# Designing a minibinder against ribosome-binding factor A

An exposed beta sheet offers both greasy side chains and polar backbone groups, and a binder has to cover the first without stranding the second. On this bacterial ribosome-binding factor A, the flanking helices added charged residues to the problem.

Target sequence: MKERKKYEIIKVLSEILEKFNIFENVVFTLVDVKLPKKGGYLKVFLSIFPESKAKQLISFFQKNEKSIRKELKENVYLRHLPAKIVFYQSFEFKEAEKVYRLLNKIKLGEK

Starting binder, a 79-residue minibinder: MKIDFKKVIAKLQEIYEKEKEKQEEKEKNGEYDSNTEFIEMLLKKVKIGKKMYDEAKDDKTKKRITLFILYSIKNVLLN

In silico complex, binder last:
């Protein structure tokens, strides 16, 4: 249940953030989200290229957090709406073996 | 751990066409979702990633770009 909700949030939030990203040559991906307990913060971890633009993009998303949170509420059922979304830069992909398995799945076809 | 960009792009194009058909059916009922637009945006991101990959001069940077691309598309490709 929690893992399925996490993936739903990642998918929806990715779509929302792509719409909010006004920077033409800055790309990002959501590496992970951490769901809050009641009244807590939704923590969003982003990998961003180029690295020199990462602080700019993080600052922009954080400045627009309230609007992003509103859109998230409208598109995903959350038992407890987070008090705030906090954006973090991720500097590494720690689950390389999981990513390698994903690469193999792509090569082997689909389900 | 070498990404095949042609296979990734082809798979995303396949998913795009399937989502486009679903969206056309939804539009007949006055319904919309953003799934088709999201897949199109992922295709653009993968193409940008390929350019960065081809321009990278060291294996470490190529690996980071590979992981970036795979993380961008994993939820779409695994579901």
């Amino acid at each position: 249940m929690k893992e399925r909700k996490k993936y739903e949030i990642i998918k929806v939030l990715s779509e929302i953030l792509e719409k909010f990203n006004i920077f033409e040559n800055v790309v990002f991906t959501l590496v992970d989200v951490k769901l809050p307990k009641k009244g807590g913060y939704l923590k969003v971890f982003l990998s961003i290229f180029p690295e020199s633009k990462a602080k700019q993009l993080i600052s922009f998303f954080q400045k627009n957090e309230k609007s992003i949170r509103k859109e998230l509420k409208e598109n995903v059922y959350l038992r407890h709406l987070p008090a705030k979304i906090v954006f973090y830069q991720s500097f590494e992909f720690k689950e390389a073996e999981k990513v390698y398995r994903l690469l193999n799945k792509i090569k082997l076809g689909e389900k | 751990m070498k990404i095949d960009f042609k296979k990734v792009i082809a798979k995303l194009q396949e998913i795009y066409e399937k989502e486009k058909e679903k969206q056309e059916e939804k539009e007949k009922n006055g319904e919309y979702d953003s799934n088709t637009e999201f897949i199109e945006m992922l295709l653009k991101k993968v193409k940008i990633g390929k350019k960065m990959y081809d321009e990278a001069k060291d294996d470490k940077t190529k690996k980071r770009i590979t992981l970036f691309i795979l993380y961008s598309i994993k939820n779409v490709l695994l579901n």

All structures and binding effects here were predicted by computation, and none was measured. Each variant was built on the best design so far, called the reference, and compared with it.

## The strand face and its flanking helices

The first variant combined Y71G, K74G and N75S. Binder Tyr71 had packed against target Val31, Phe93 and Val99, while the other two residues only grazed the target. My read of the prediction was a loss in affinity. No reliable pose emerged, perhaps because glycines removed the ring's packing and loosened the helix.

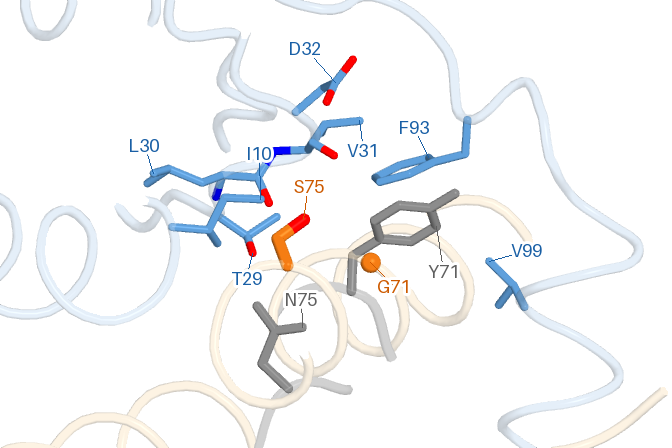
Y71G and N75S laid onto the earlier pose near target Thr29, Val31 and Phe93, with old side chains gray, new ones orange and target residues blue. Throughout, dashed lines are the polar contacts of just the one model drawn; the discussion ignores those that don't recur across predictions.

I3V, L67V and L77K replaced binder residues touching target Leu103, the Phe93/Val99 pair and Ile106, respectively. Predicted binding deteriorated. The binder could not be placed confidently, and shortening or charging these hydrophobic contacts was a plausible cause.

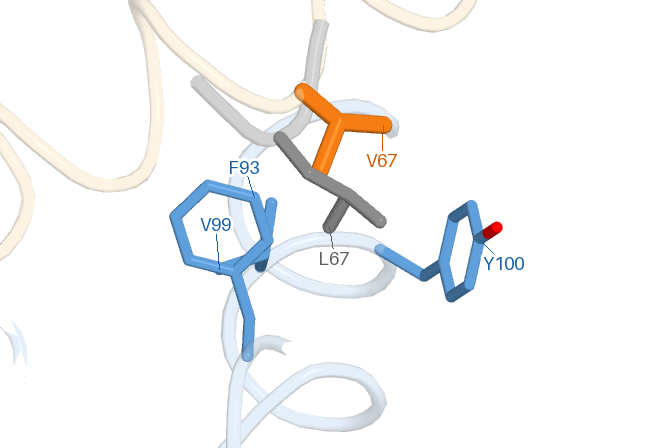
L67V beside target Phe93, Val99 and Tyr100.

K2R, S34E and S72A came next. Binder Lys2 had brushed target Leu103 and Lys107, Ser34 had hydrogen-bonded to target Glu15, and Ser72 to target Thr29. The edits left predicted binding about unchanged. Arg2 and Glu34 made only glancing contact and Ala72 rested on Thr29, suggesting that the lost hydrogen bonds were dispensable here.

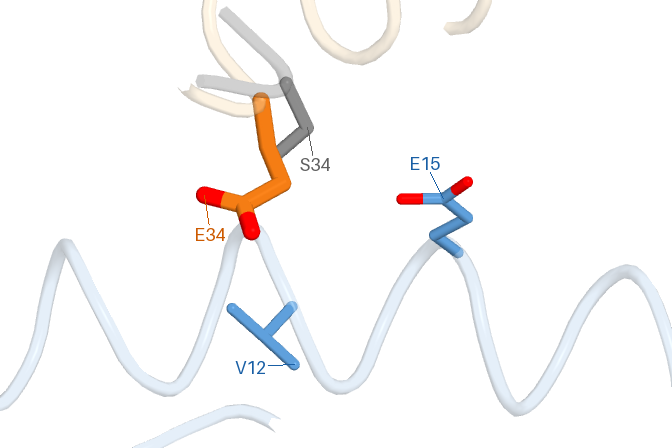
S34E near target Val12 and Glu15, with the old binder laid onto the new pose.

F38R and R64I altered binder Phe38, which lay against target Glu15, and Arg64, which packed on target Phe49 and paired with Glu51. I read the prediction as no real difference, so the starting design remained the reference. Arg38 formed a salt bridge with target Glu15 but approached the like-charged Lys11, while Ile64 kept only the Phe49 contact. Gains and losses may have cancelled.

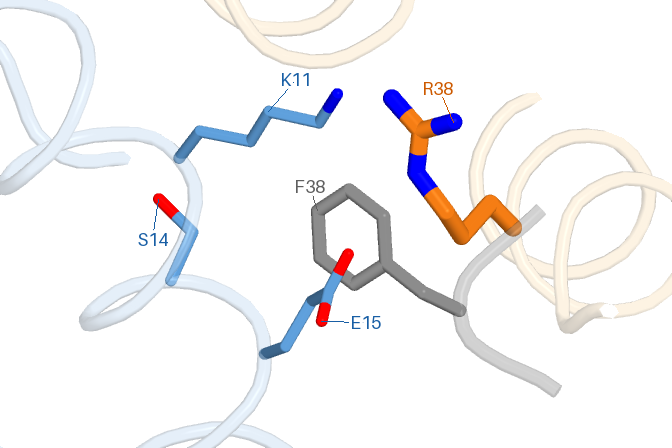
F38R among target Lys11, Ser14 and Glu15.

## The central sheet and the C-terminal helix

I48W, F68T and S72F changed the binder's sheet-facing surface. Its Ile48 had touched target Val27, Phe68 had covered target Val27 through Thr29 plus Ser47 and Phe49, and Ser72 had bonded to target Thr29. Modelled binding improved, and this variant became the reference. In a shifted pose, Trp48 spread over target Asn25 through Val27, Phe49 and Pro50, Thr68 hydrogen-bonded to target Ser47, and Phe72 kept a backbone bond to Thr29. The broad indole may have helped, though no edit was tested alone.

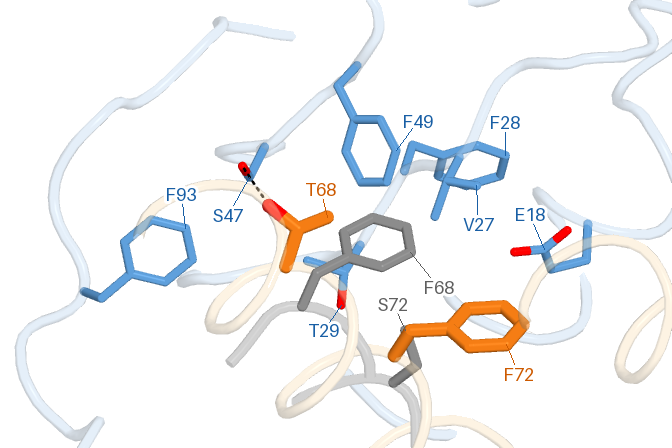
F68T and S72F over target Val27, Phe28, Thr29, Ser47 and Phe49.

D4V, L67R and I73V followed. Binder Asp4 had sat against the like-charged target Glu110, Leu67 against target Phe93, and Ile73 against target Leu103. Together the edits greatly weakened predicted binding. Arg67 touched target Phe93 and Ala96, Val73 kept its partner, and Val4 had no steady contact, while binder Lys2 let go of Glu110. Placing a charge on a hydrophobic patch probably cost more than relieving the repulsion gained.

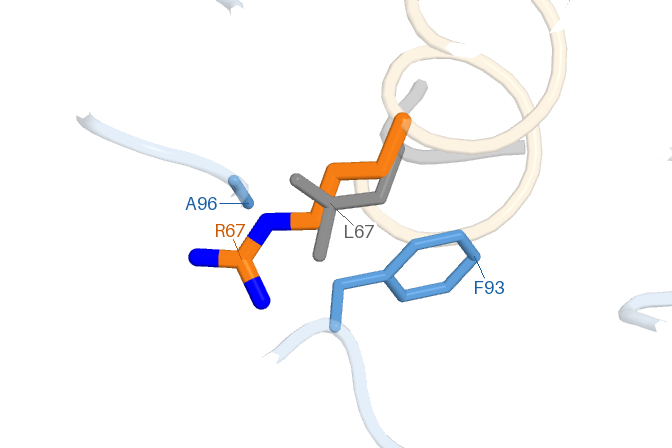
L67R beside target Phe93 and Ala96.

In the variant with D4L, K7L and L78Y, binder Asp4 was again replaced, along with Lys7, which skimmed target Lys107 and Leu108, and Leu78, which packed on target Leu102 and Ile106. The prediction pointed to lower affinity. Leu7 packed on Lys107, but Leu4 found no steady partner, Tyr78 kept only Ile106, and binder Met1 lost target Ala96 and Tyr100. Both Asp4 replacements thus coincided with a looser binder N-terminus, a possible shared cause.

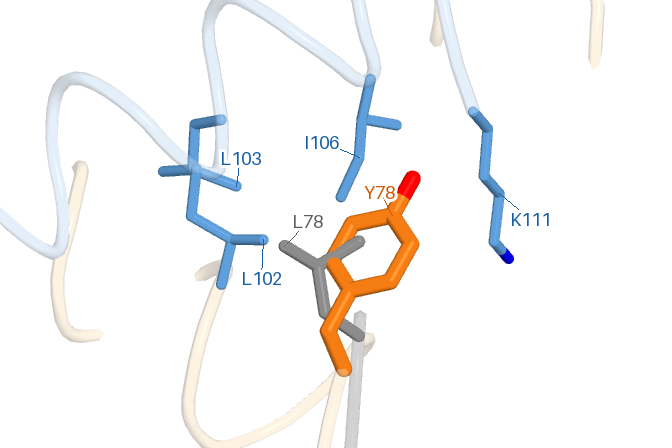
L78Y near target Leu102, Leu103 and Ile106.

F38Y, L70N and Y71E were tried together. Binder Phe38 had touched target Glu18, and Leu70 target Tyr100 and Leu103. Binder Tyr71 had nestled among target Thr29, Val31, Phe93, Ala96 and Val99, hydrogen-bonding to the backbone of Glu95 and Ala96. Computed binding deteriorated sharply. No dependable pose remained, probably because an amide and a carboxylate suited this largely nonpolar surface poorly.

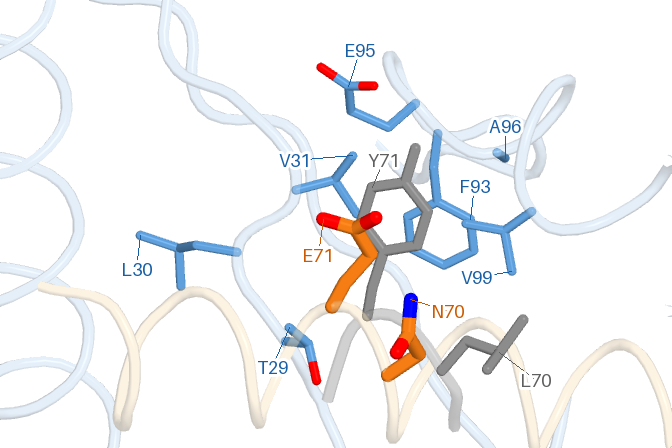
Y71E and L70N near target Val31, Phe93, Ala96 and Val99.

## The surface around target Phe49

K2R, R64S and K74L were the next edits. Binder Lys2 had held target Glu110, Arg64 had engaged target Glu51, Phe91 and the Ile48 backbone, and Lys74 had lain along target Val99 and Leu102. They weakened predicted binding severely. The model gave no trustworthy pose. K2R had been tolerated earlier, so suspicion fell more on the short Ser64 or on Leu74.

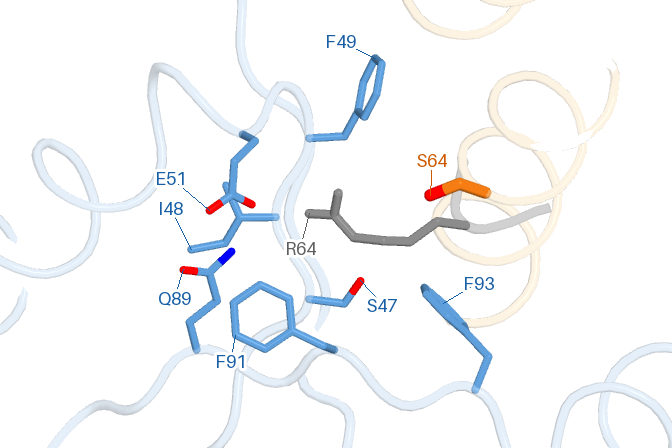
R64S near target Ile48, Glu51 and Phe91.

G49A and R64Y revisited binder Arg64 and also changed binder Gly49, which had scarcely reached target Phe49. I read the prediction as a gain in affinity, and both edits entered the reference. Ala49 packed on Phe49. Tyr64 lay against target Ser47, Ile48, Phe49, Phe91 and Phe93, hydrogen-bonding to Ser47 and the Ile48 backbone. A ring with a polar tip seemed to suit this aromatic patch well enough to make the Glu51 salt bridge unnecessary.

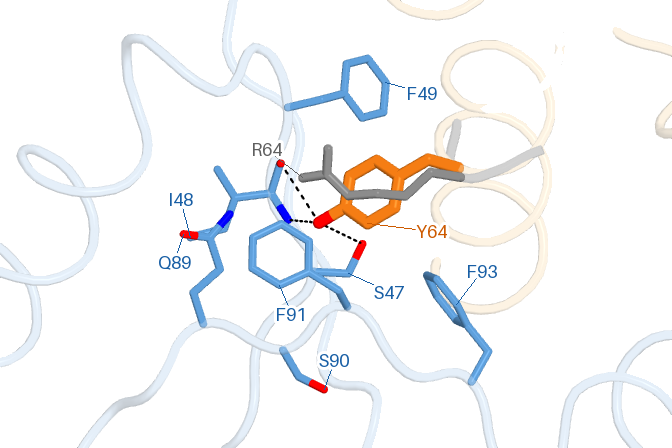
R64Y among target Ser47, Ile48, Phe49, Phe91 and Phe93.

K45V, I65W and V76S replaced binder Lys45, which formed a salt bridge with target Glu18, Ile65, which touched target Phe49, and Val76, which touched target Ser14. Predicted binding fell steeply. With no convincing pose to inspect, the lost charge pair and crowding by tryptophan were only candidate explanations.

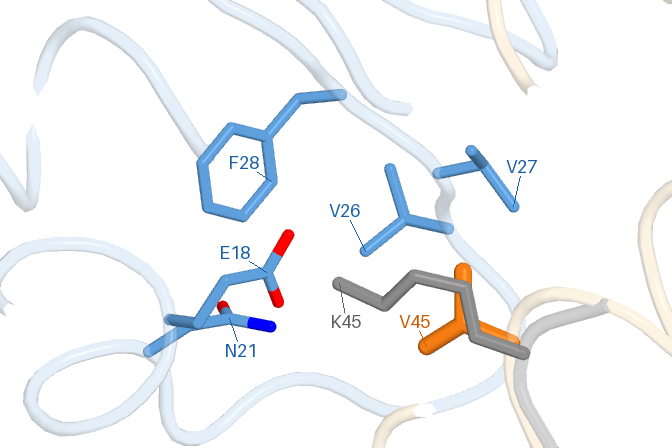
K45V laid onto the earlier pose near target Glu18, Val27 and Phe28.

T68F and F72L returned to the sheet, where binder Thr68 had contacted target Thr29, Ser47 and Phe49, and Phe72 had made a backbone bond to Thr29. This pair greatly weakened modelled binding. The pose became uncertain. Phe68 had fitted the starting design, so it may have lacked room alongside the binder's newer Trp48, Tyr64 and Leu72.

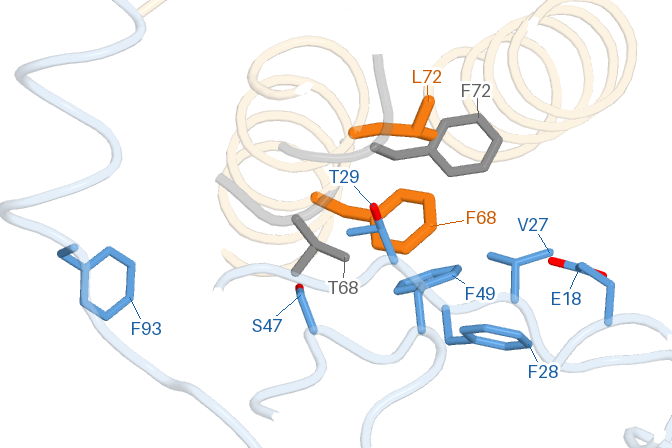
T68F and F72L near target Val27, Thr29, Ser47 and Phe49.

T68I and F72S changed the same two binder residues, those facing target Thr29, Ser47 and Phe49. The prediction indicated higher affinity, making this the new reference. Ile68 covered target Val27 through Thr29 and Ser47 through Phe49, while the restored Ser72 hydrogen-bonded to Thr29 and the Phe28 backbone. A medium hydrophobe beside a small hydroxyl apparently served both the side chains and the polar groups of the sheet.

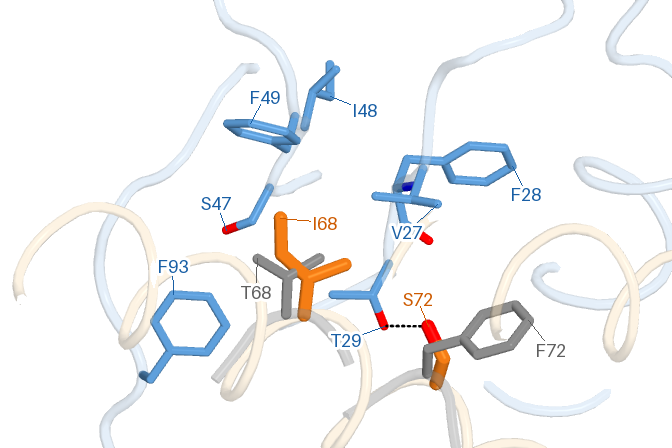
T68I and F72S over target Phe28, Thr29, Ser47 and Phe49.

## The rim and its links to the sheet

M1Y and T61S altered binder Met1, which rested on target Ala96 and Tyr100, and Thr61, which rested on target Phe49. Predicted binding worsened. Tyr1 added a hydrogen bond to target Glu97 and Ser61 still touched Phe49, so the local contacts did not explain the result. Elsewhere, binder Trp48 lost target Val26 and Val27.

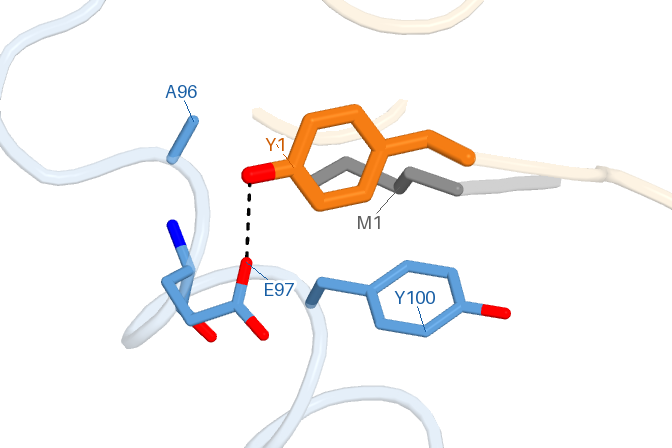
M1Y beside target Ala96, Glu97 and Tyr100.

I3Y, K45N and I68S came together. Binder Ile3 had hardly touched target Leu108 and Glu110, Lys45 had paired with target Glu18 and packed on Val27, and Ile68 had spanned the sheet. The edits weakened computed binding markedly. Tyr3 reached target Ala96 and Tyr100, and Asn45 hydrogen-bonded to Glu18. Ser68 bonded to target Thr29 and Ser47 but packed only on Phe49. Hydrogen bonds probably could not make up for the lost packing and salt bridge.

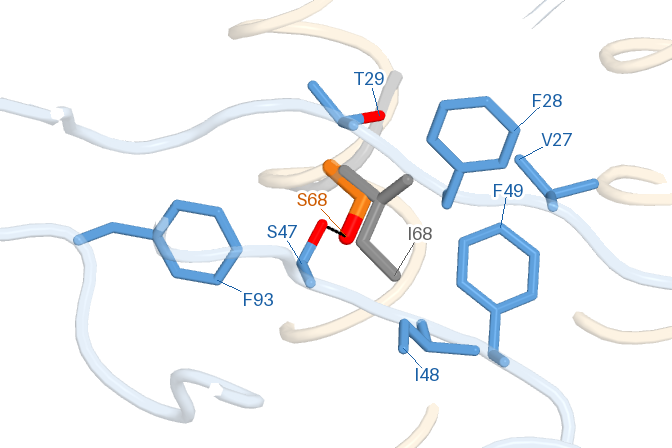
I68S over target Val27, Thr29, Ser47 and Phe49.

N35K, F38P and L78F involved binder Asn35, which had no steady partner, Phe38, which touched target Glu15 and Glu18, and Leu78, which touched target Leu102, Leu103 and Ile106. I read the prediction as a gain in affinity, and all three edits were kept. Lys35 stayed free, Pro38 touched Glu15, and Phe78 packed on Leu103 and Ile106. Binder Glu37 gained a salt bridge with target Lys19, perhaps because proline reshaped that part of its helix, but the contacts did not single out a cause.

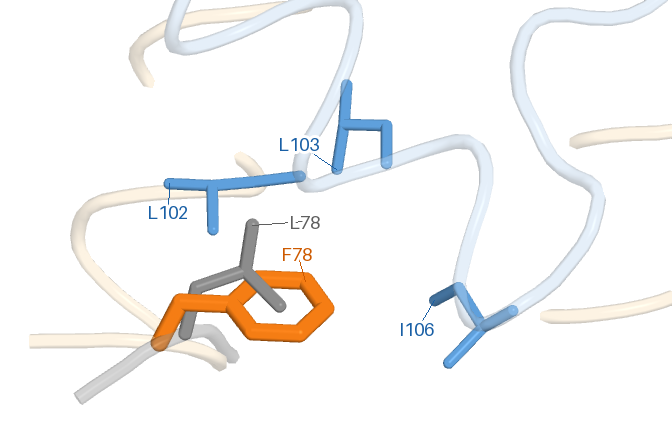
L78F against target Leu102, Leu103 and Ile106.

## What this target wants from a binder

That last variant was the best overall, with a confidently modelled interface and predicted binding far better than at the start. It carried N35K, F38P, I48W, G49A, R64Y, F68I and L78F, with Ser72 restored.

Final binder sequence: MKIDFKKVIAKLQEIYEKEKEKQEEKEKNGEYDSKTEPIEMLLKKVKWAKKMYDEAKDDKTKKYITLIILYSIKNVLFN

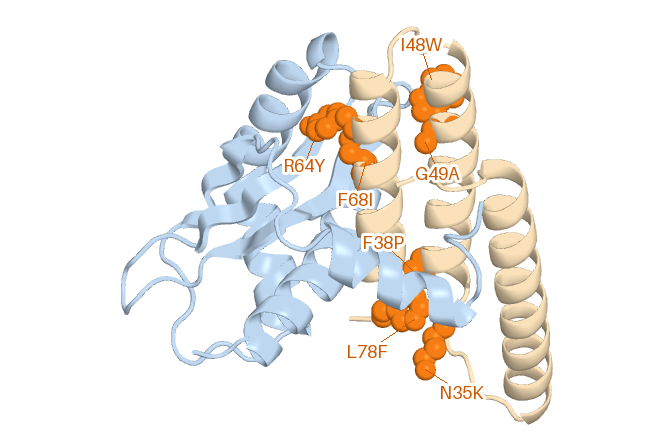
The final complex, with the target pale blue, the binder pale orange and side chains that differ from the start as orange spheres.

The predictions favored a hydrophobic core with well-placed hydroxyls, although grouped edits left individual contributions uncertain. On the binder, that meant tyrosine at 64 against target Phe49, Phe91 and Phe93, isoleucine at 68 across the sheet, and tyrosine at 71 between target Val31, Phe93 and Val99. A small serine at 72, bonded to target Thr29, suited Ile68.

Around that core, they favored nonpolar binder residues at 67, 70, 73 and 78, facing target Phe93, Tyr100, Leu103 and Ile106, and tryptophan at 48 near target Asn25. Charges fitted at the rim, with binder Lys45 paired to target Glu18 and binder Glu37 to target Lys19.

They disfavored variants that put a charge at binder position 67, made 70 polar, stripped the ring from 71, shrank 64 or 68 to serine, replaced Lys45 or Asp4, or combined Phe68 with Leu72.